Researcher: The target is an excisionase family DNA binding domain protein from Caldicellulosiruptor acetigenus, possibly just one domain of it.

Target sequence: MEIINLQKQREKIKRATYNIEEIAKLLGVSYKLASKLVHSKGFPKIQIGRRILVPKDLFWDWLKTNPEIKI

Starting minibinder: EEEEEEEEERRGRRITFREFREAVRAEGGVDPEMQRKLVALFIIIRIAIREAPADPENPPISEAEIIRWMRENPEDMDEEVRRIFIRILRRAA

In silico complex, binder last:
């Protein structure tokens, strides 16, 4: 039971983030532009090795508000 | 003659992020998802043109600079998004 719960938690975490390609599709822009956004200072991201993941909740909050401009 | 055109582009209407966002909110017929895309796109374009992070304290950017960048980079956004963006940009200026 513990192993199955751990796998479910890992799958939930995996589904909790977008990669850059998914961000590009969500915004209707090229991968190149989405990459510029995600790599910009202050954009909500988690770097895991060479991959950059964007927490879905933080992305939608960023999109709905003025991320850093609000402050 | 060409120098005059470049100066006109630089001296064109200038728009801050706050002004653009307010124009997006005022635009009728744009659903909330598209509104969010347009705001994000303004930030991305400023980053691409200025090669610096978005910052509300940054000087305003001209309409002409944005339109020129979009003409030079036609593959970087969907045509529908571009068309709506330009419409709002012109109203905000």
């Amino acid at each position: 039971m513990e192993i199955i719960n751990l796998q479910k938690q890992r799958e939930k975490i995996k589904r909790a983030t977008y990669n850059i390609e998914e961000i590009a599709k969500l915004l209707g822009v090229s991968y190149k532009l989405a990459s510029k956004l995600v790599h910009s200072k202050g954009f909500p991201k988690i770097q895991i090795g060479r991959r950059i993941l964007v927490p879905k909740d933080l992305f939608w909050d960023w999109l709905k508000t003025n991320p850093e401009i609000k402050i | 003659e060409e120098e005059e055109e470049e100066e006109e582009e630089r001296r064109g209407r200038r728009i801050t992020f706050r002004e653009f966002r307010e124009a997006v909110r005022a635009e009728g017929g744009v659903d909330p998802e598209m509104q969010r895309k347009l705001v994000a796109l303004f930030i991305i374009i400023r980053i691409a043109i200025r090669e610096a992070p978005a910052d509300p304290e940054n000087p305003p950017i001209s309409e002409a600079e944005i339109i020129r960048w979009m003409r030079e980079n036609p593959e970087d956004m969907d045509e529908e998004v571009r068309r709506i963006f330009i419409r709002i940009l012109r109203r905000a200026a």

Modeller: Every structure and outcome here is computed, and none is confirmed by experiment.

Researcher: True or false: D76E, in a binder loop, strengthens predicted binding.

Modeller: False; predicted binding is essentially unchanged. Glutamate keeps aspartate's negative charge on a longer side chain. Neither version is placed reliably on the target, so there are no contacts to compare. The starting design stays as the reference, the design each candidate is built from and judged against.

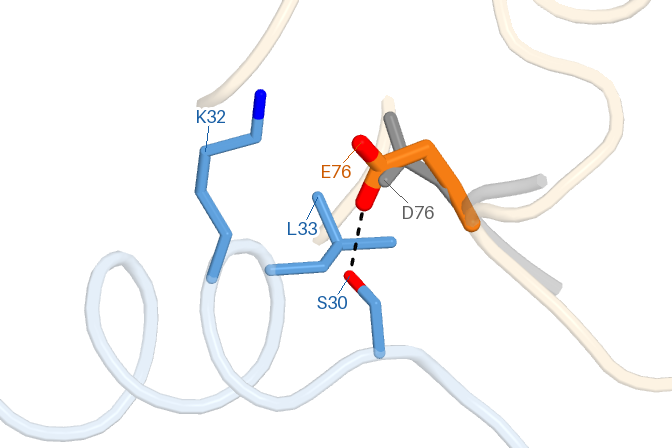
D76E near target Ser30, Lys32 and Leu33, with the old side chain gray, the new one orange and target residues blue. Dashes in these pictures mark polar contacts in a single prediction; the text follows the consensus of the predictions, so the two can differ.

Researcher: Is the binder predicted to bind better with A40N, in helix 3?

Modeller: No, worse. A small, helix-favoring alanine becomes a larger, polar asparagine. That could strain the helix or its fit, but the docking is too uncertain to tell.

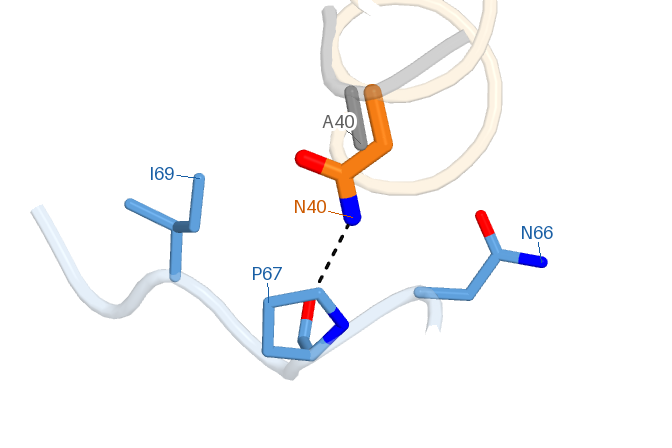
A40N near target Asn66, Pro67 and Ile69, with the old binder laid onto the new pose.

Researcher: Following R21Q+I47Y, how does the binder compare with the reference?

Modeller: It is predicted to bind worse. Helix 2 loses a positive charge at position 21, and helix 3 trades isoleucine for a bulky aromatic ring at 47. With no dependable pose before or after, I can't assign the loss to either mutation.

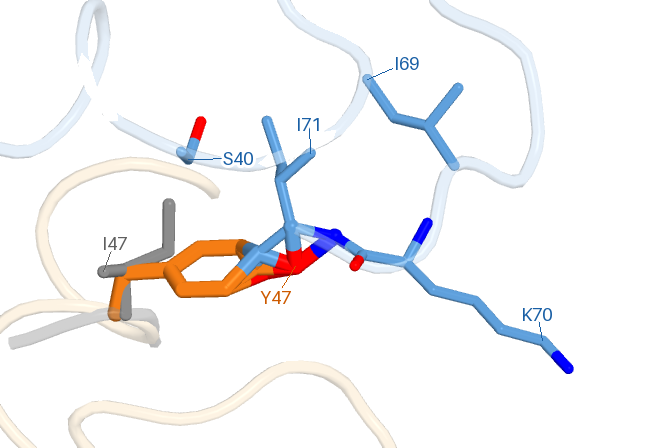
I47Y with target Ser40, Ile69, Lys70 and Ile71.

Researcher: Assuming the K37R+A40N candidate were built, would it beat the reference?

Modeller: Probably not; it is expected to fall short. Both mutations lie in helix 3, and arginine preserves the charge at 37. The placement remains unresolved. A40N is unfavorable alone, so it may account for this loss too.

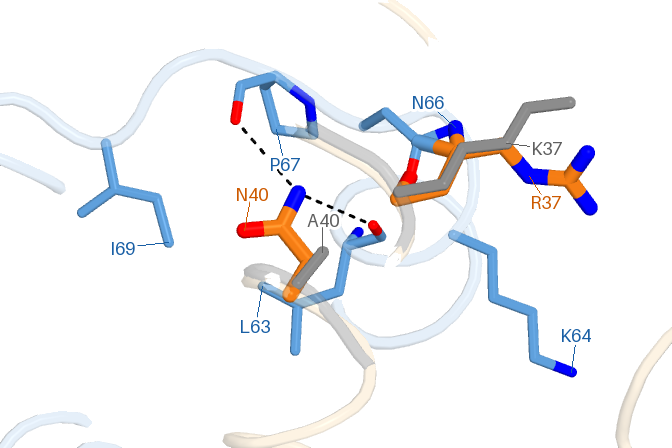
K37R+A40N near target Leu63, Lys64, Asn66, Pro67 and Ile69, with the old binder laid onto the new pose.

Researcher: True or false: F17T+D76M improves modelled binding.

Modeller: False; modelled binding gets weaker. The binder gives up an aromatic ring in helix 2 and a negative charge in the loop. Neither design settles convincingly on the target, so contacts offer no explanation.

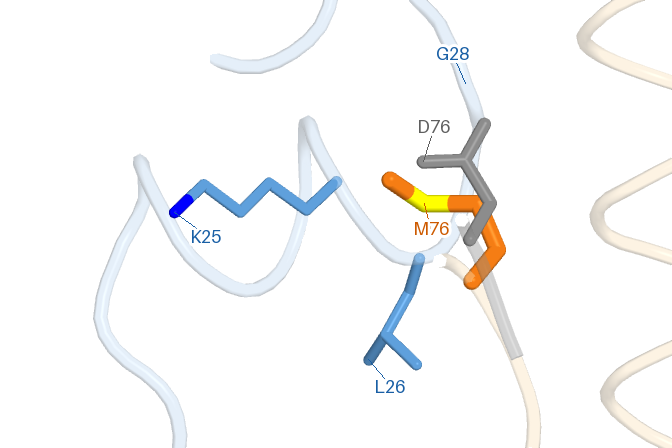
D76M near target Lys25, Leu26 and Gly28, with the old binder laid onto the new pose.

Researcher: Does the binder do better with L41V, in helix 3?

Modeller: Yes, it is predicted to bind better, and it now takes up a credible position. Val41 only grazes target Leu27 and Val29. Since valine is hydrophobic like leucine but shorter, I infer that it lets the helix settle against this nonpolar patch. L41V is carried forward in the new reference.

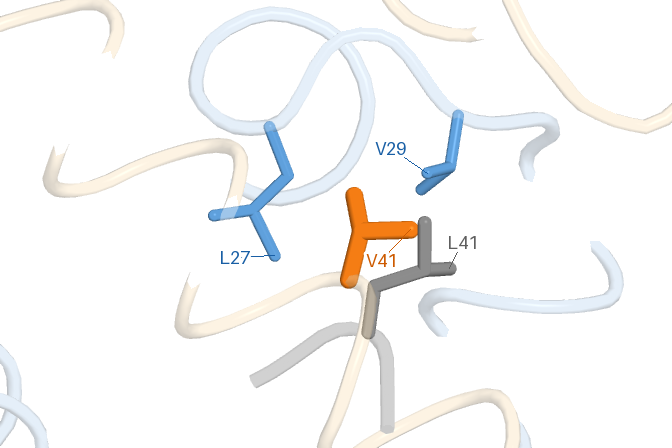
L41V beside target Leu27 and Val29.

Researcher: With A40S+I43L, both in helix 3, how does the binder compare?

Modeller: It is predicted to bind far worse, and its placement becomes uncertain again. In the reference, binder Ala40 rests against target Leu27, and binder Ile43 against target Trp62 and Pro67. Serine's hydroxyl may suit that hydrophobic surface poorly, or leucine's different branching may spoil the fit.

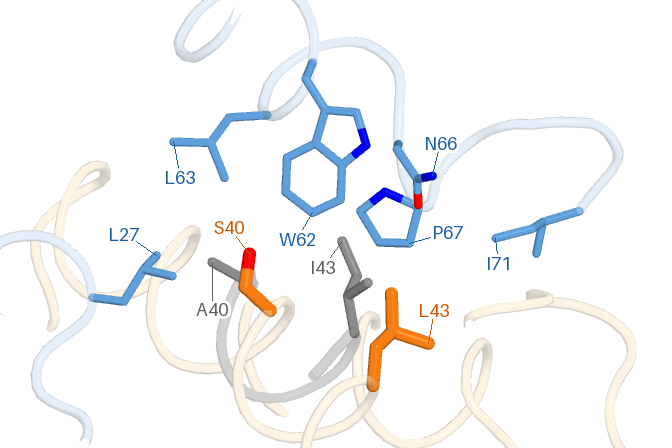
A40S+I43L with target Leu27, Trp62, Leu63, Asn66, Pro67 and Ile71.

Researcher: If D76M+V81R were built, would it outdo the reference?

Modeller: Probably not; it falls far short in the prediction and has no reliable pose. Binder Asp76 hydrogen-bonds to target Ser30, forms a salt bridge with target Lys32 and touches target Leu33. Methionine cannot supply that charge pairing. Meanwhile binder Val81, in helix 5, skims target Leu27 and Gly28, where a long, charged arginine may fit badly. Either mutation could be responsible.

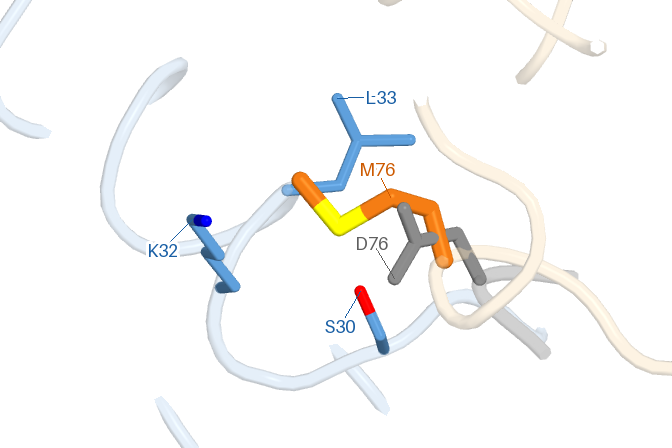
D76M with target Ser30, Lys32 and Leu33.

Researcher: True or false: E27A+I43H strengthens computed binding.

Modeller: True, computed binding improves. Binder position 27, in a loop, has no lasting target contact as either residue. His43 keeps isoleucine's contact with target Trp62 and meets Ile69 in place of Pro67, while binder Ala40 moves from target Leu27 to Trp62. A flat, partly polar ring may suit this spot beside a tryptophan, though an indirect effect of E27A remains possible. Both mutations join the reference.

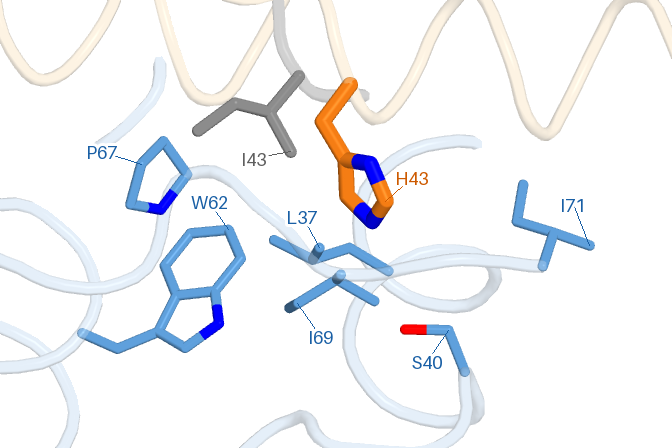
I43H among target Leu37, Ser40, Trp62, Pro67, Ile69 and Ile71.

Researcher: Is binding expected to be better with E33M, in helix 3?

Modeller: No, about the same. Glutamate and methionine both lie against target Trp60, which suggests that the length of the side chain matters more here than its charge. The reference keeps Glu33.

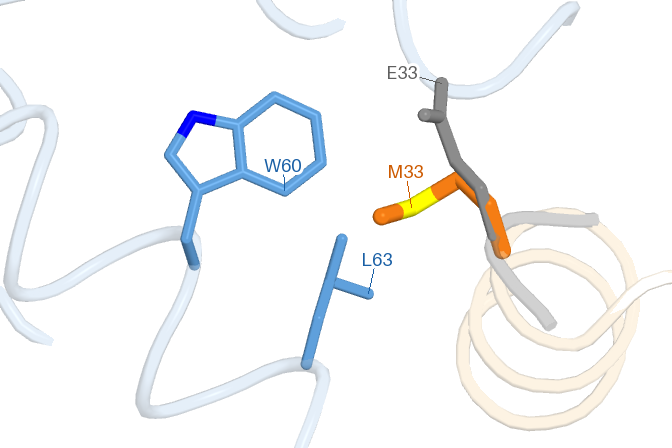
E33M beside target Trp60 and Leu63.

Researcher: Following the loop mutations E75N+D76Q, how does the binder compare with the reference?

Modeller: It is predicted to bind comparably. Binder position 75 loses a faint touch on target Ser30. Gln76 keeps the hydrogen bonding to Ser30 and the contact with Leu33, but loses the salt bridge to Lys32.

The pose also shifts. Binder Ala40 switches from target Trp62 to Leu27, and binder Pro53 and Pro56 reach target Lys41 and Pro67. Binder Arg36 leaves target Lys64, and binder Lys37 loses its hydrogen bond to target Leu26. Gains and losses may cancel, and the reference stands.

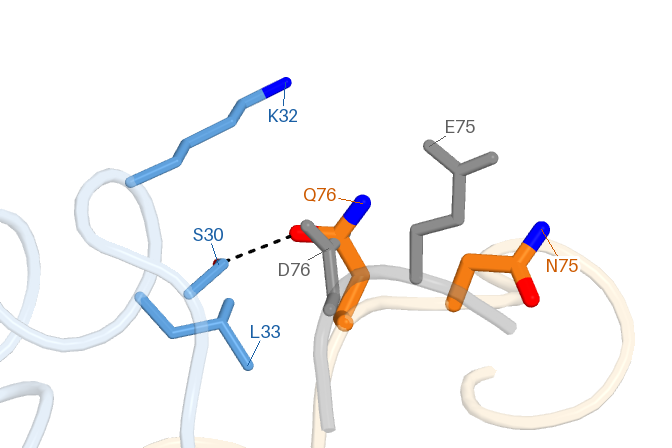
E75N+D76Q with target Ser30, Lys32 and Leu33.

Researcher: Assuming F17Y+I44A were built, would it beat the reference?

Modeller: Most likely, yes, and by a large predicted margin. Binder Phe17 only brushes target Pro67, whereas Tyr17 lies along Asn66, Pro67 and Glu68 and hydrogen-bonds to the Asn66 backbone, presumably through its added hydroxyl.

In helix 3, Ala44 keeps isoleucine's contact with target Leu33 but gives up Leu37. Binder Lys37 gains target Trp60, while binder Asp76 leaves target Leu33. The smaller residue may let the helix seat better, though this candidate can't divide the credit. Both mutations are carried forward.

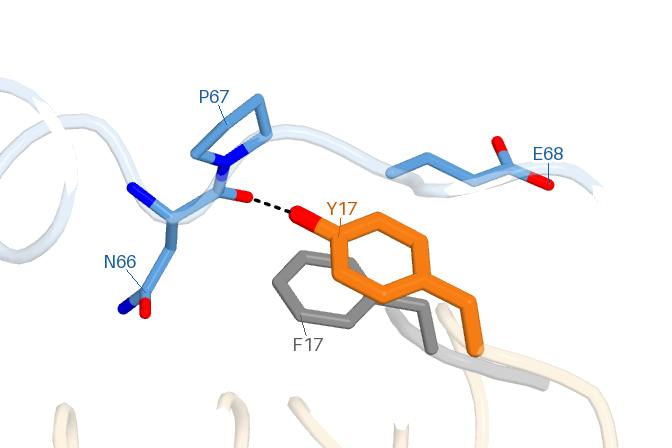
F17Y beside target Asn66, Pro67 and Glu68.

Researcher: True or false: A44I+I66L strengthens predicted binding.

Modeller: False; predicted binding gets much weaker. Restoring Ile44 recovers the contact with target Leu37, and binder Asp76 returns to target Leu33, but binder Lys37 loses target Trp60. Position 66, in binder helix 4, has no persistent target contact either way. This hints that bulk at 44 is costly despite the added contact, although I66L could disturb the binder's own packing.

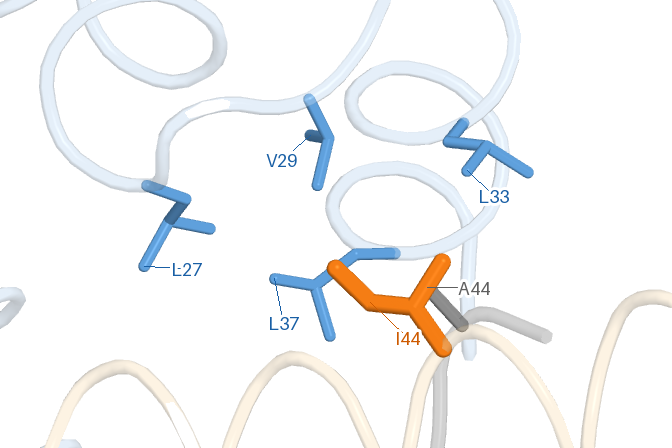
A44I with target Leu27, Val29, Leu33 and Leu37.

Researcher: Does modelled binding get better with K37R+P53L?

Modeller: No, worse. Binder Lys37 hydrogen-bonds to the backbone of target Leu26 and nestles against Leu26, Leu27 and Trp60. Arginine keeps the hydrogen bond, but of that packing only Leu27 remains. Its broad, charged tip may fit this hydrophobic niche less well than slender lysine. Binder loop position 53 has no steady contact before or after, though losing proline could loosen the loop.

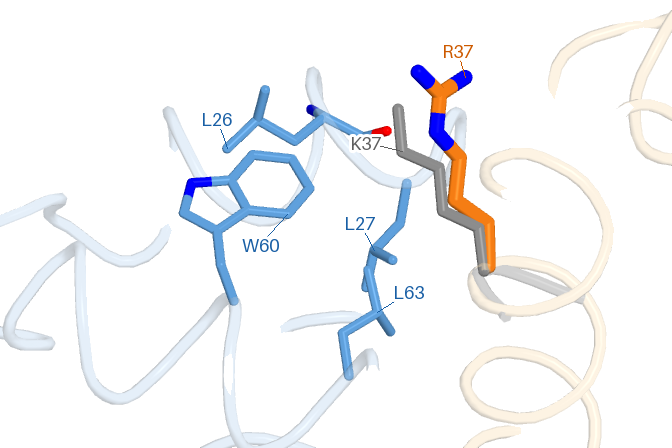
K37R with target Leu26, Leu27, Trp60 and Leu63.

Researcher: Following R10K+K37R, how does the binder compare?

Modeller: It is predicted to bind far worse than the reference. Position 10, in binder helix 1, doesn't engage the target with either residue. Arg37 again loses the packing against target Leu26 and Trp60, and binder Glu33 also parts from Trp60. New contacts from binder His43 to target Trp62 and binder Ile47 to target Ser40 apparently don't compensate.

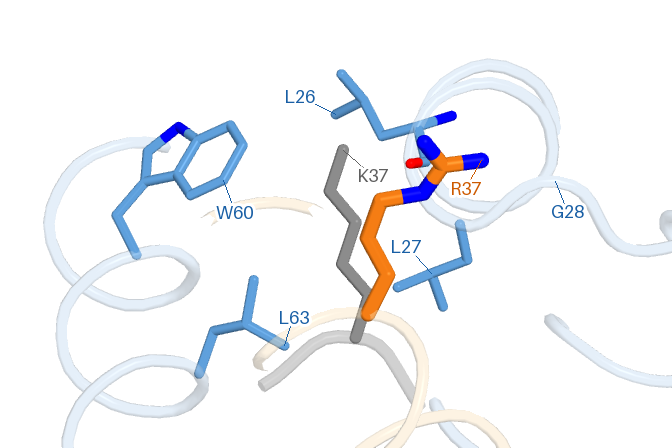
K37R near target Leu26, Leu27, Gly28, Trp60 and Leu63.

Researcher: Would a Y17F+K37R candidate, if built, beat the reference?

Modeller: Probably not; it is expected to bind less well. Phe17 still lies along target Asn66, Pro67 and Glu68, but without the hydroxyl it loses the hydrogen bond. Arg37 bonds to the backbones of target Leu26 and Leu27, yet both it and binder Glu33 lose target Trp60. Extra hydrogen bonding at 37 seems not to offset the combined losses.

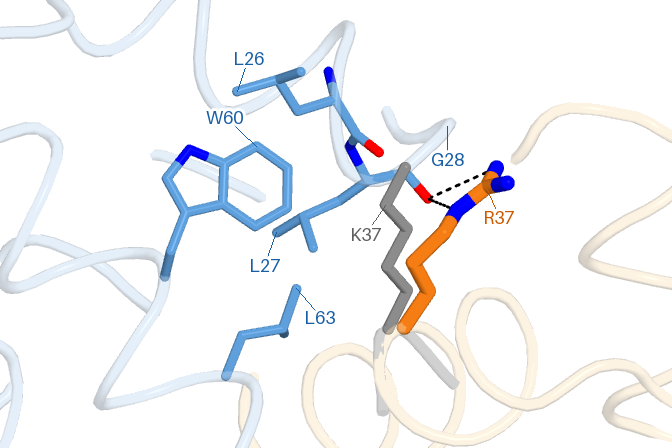
K37R among target Leu26, Leu27, Gly28, Trp60 and Leu63.

Researcher: True or false: K37R+A40G improves computed binding.

Modeller: False; computed binding is far weaker. Binder Ala40 sets its methyl against target Trp62, whereas glycine only skims that area and may destabilize the helix. Arg37 holds target Leu26 and Leu27, but it and binder Glu33 lose target Trp60. Binder Tyr17 loses its hydrogen bond, and binder Val81 leaves target Gly28. Binder Arg21, His43 and Ile47 gain contacts with target Lys64, Trp62 and Ser40 respectively, apparently to little benefit.

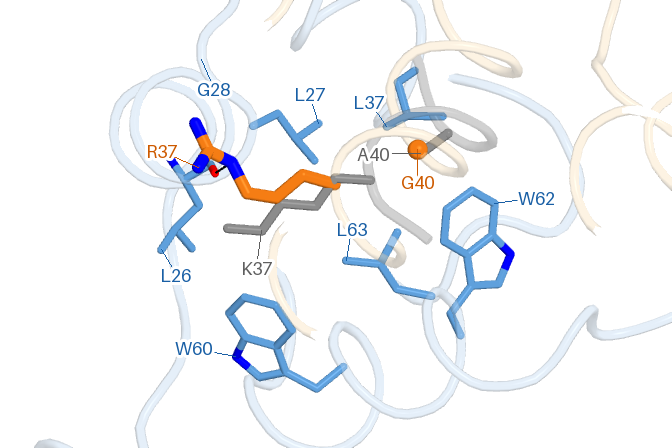
K37R+A40G with target Leu26, Leu27, Gly28, Leu37, Trp60, Trp62 and Leu63.

Researcher: Is the binder predicted to bind better with K37R+M77I?

Modeller: No, far worse. In the binder's loop, Met77 lightly touches target Gly28, Val29 and Leu33, while Ile77 sits more firmly against Leu33. Binder Ala40 and His43 also gain target Leu27 and Trp62 respectively. However, binder Arg37 and Glu33 lose target Trp60, binder Tyr17 loses its hydrogen bond, and binder Arg36 leaves target Lys64. The recurring loss of Trp60 points toward K37R, though that mutation never appears alone.

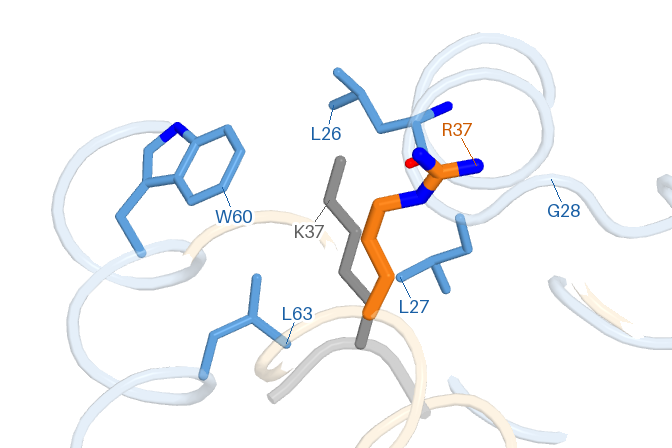
K37R beside target Leu26, Leu27, Gly28, Trp60 and Leu63.

Researcher: Which design is best overall?

Modeller: The one carrying F17Y+E27A+L41V+I43H+I44A. It is predicted to bind far better than the start, with a confidently modelled interface.

Final sequence: EEEEEEEEERRGRRITYREFREAVRAAGGVDPEMQRKLVAVFHAIRIAIREAPADPENPPISEAEIIRWMRENPEDMDEEVRRIFIRILRRAA

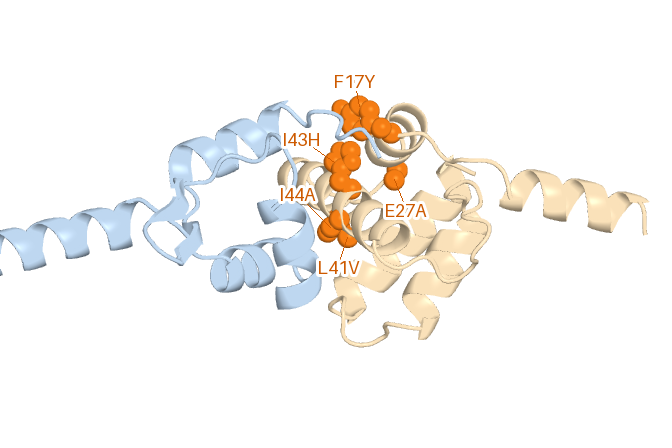
The whole final complex, with the target pale blue, the binder pale orange and side chains that differ from the start as orange spheres.

Researcher: What does this target want from a binder?

Modeller: The predictions favor a helix that presents small nonpolar side chains to the target's hydrophobic surface: binder Ala40 against target Trp62, Val41 against Val29, and Ala44 against Leu33. On one side of these, they favor lysine at binder 37, bonding to the target's Leu26 backbone while lying against Trp60, a ring that either glutamate or methionine at binder 33 can also reach. On the other side, binder His43 bonds to the target's Pro67 backbone and contacts Glu68 and Ile69. Farther along, binder Arg46, Ile47 and Arg50 meet target Ile71, and binder Glu51 pairs with target Lys36, though their individual importance is unknown.

Polar contacts flank this helix. The favored design has tyrosine at binder 17, offering both a ring and a hydrogen bond to the target loop around Asn66. Binder Asp76 and Asp78 pair backbone to backbone with target Ser30 and Gly28. Asp76 also forms a salt bridge with target Lys32, although a candidate with glutamine there does about as well.

The predictions disfavor leucine at binder 41 and asparagine at 40. With less certainty, since these come with other mutations, they also argue against serine or glycine at 40, isoleucine at 44, arginine at 37 and methionine at 76.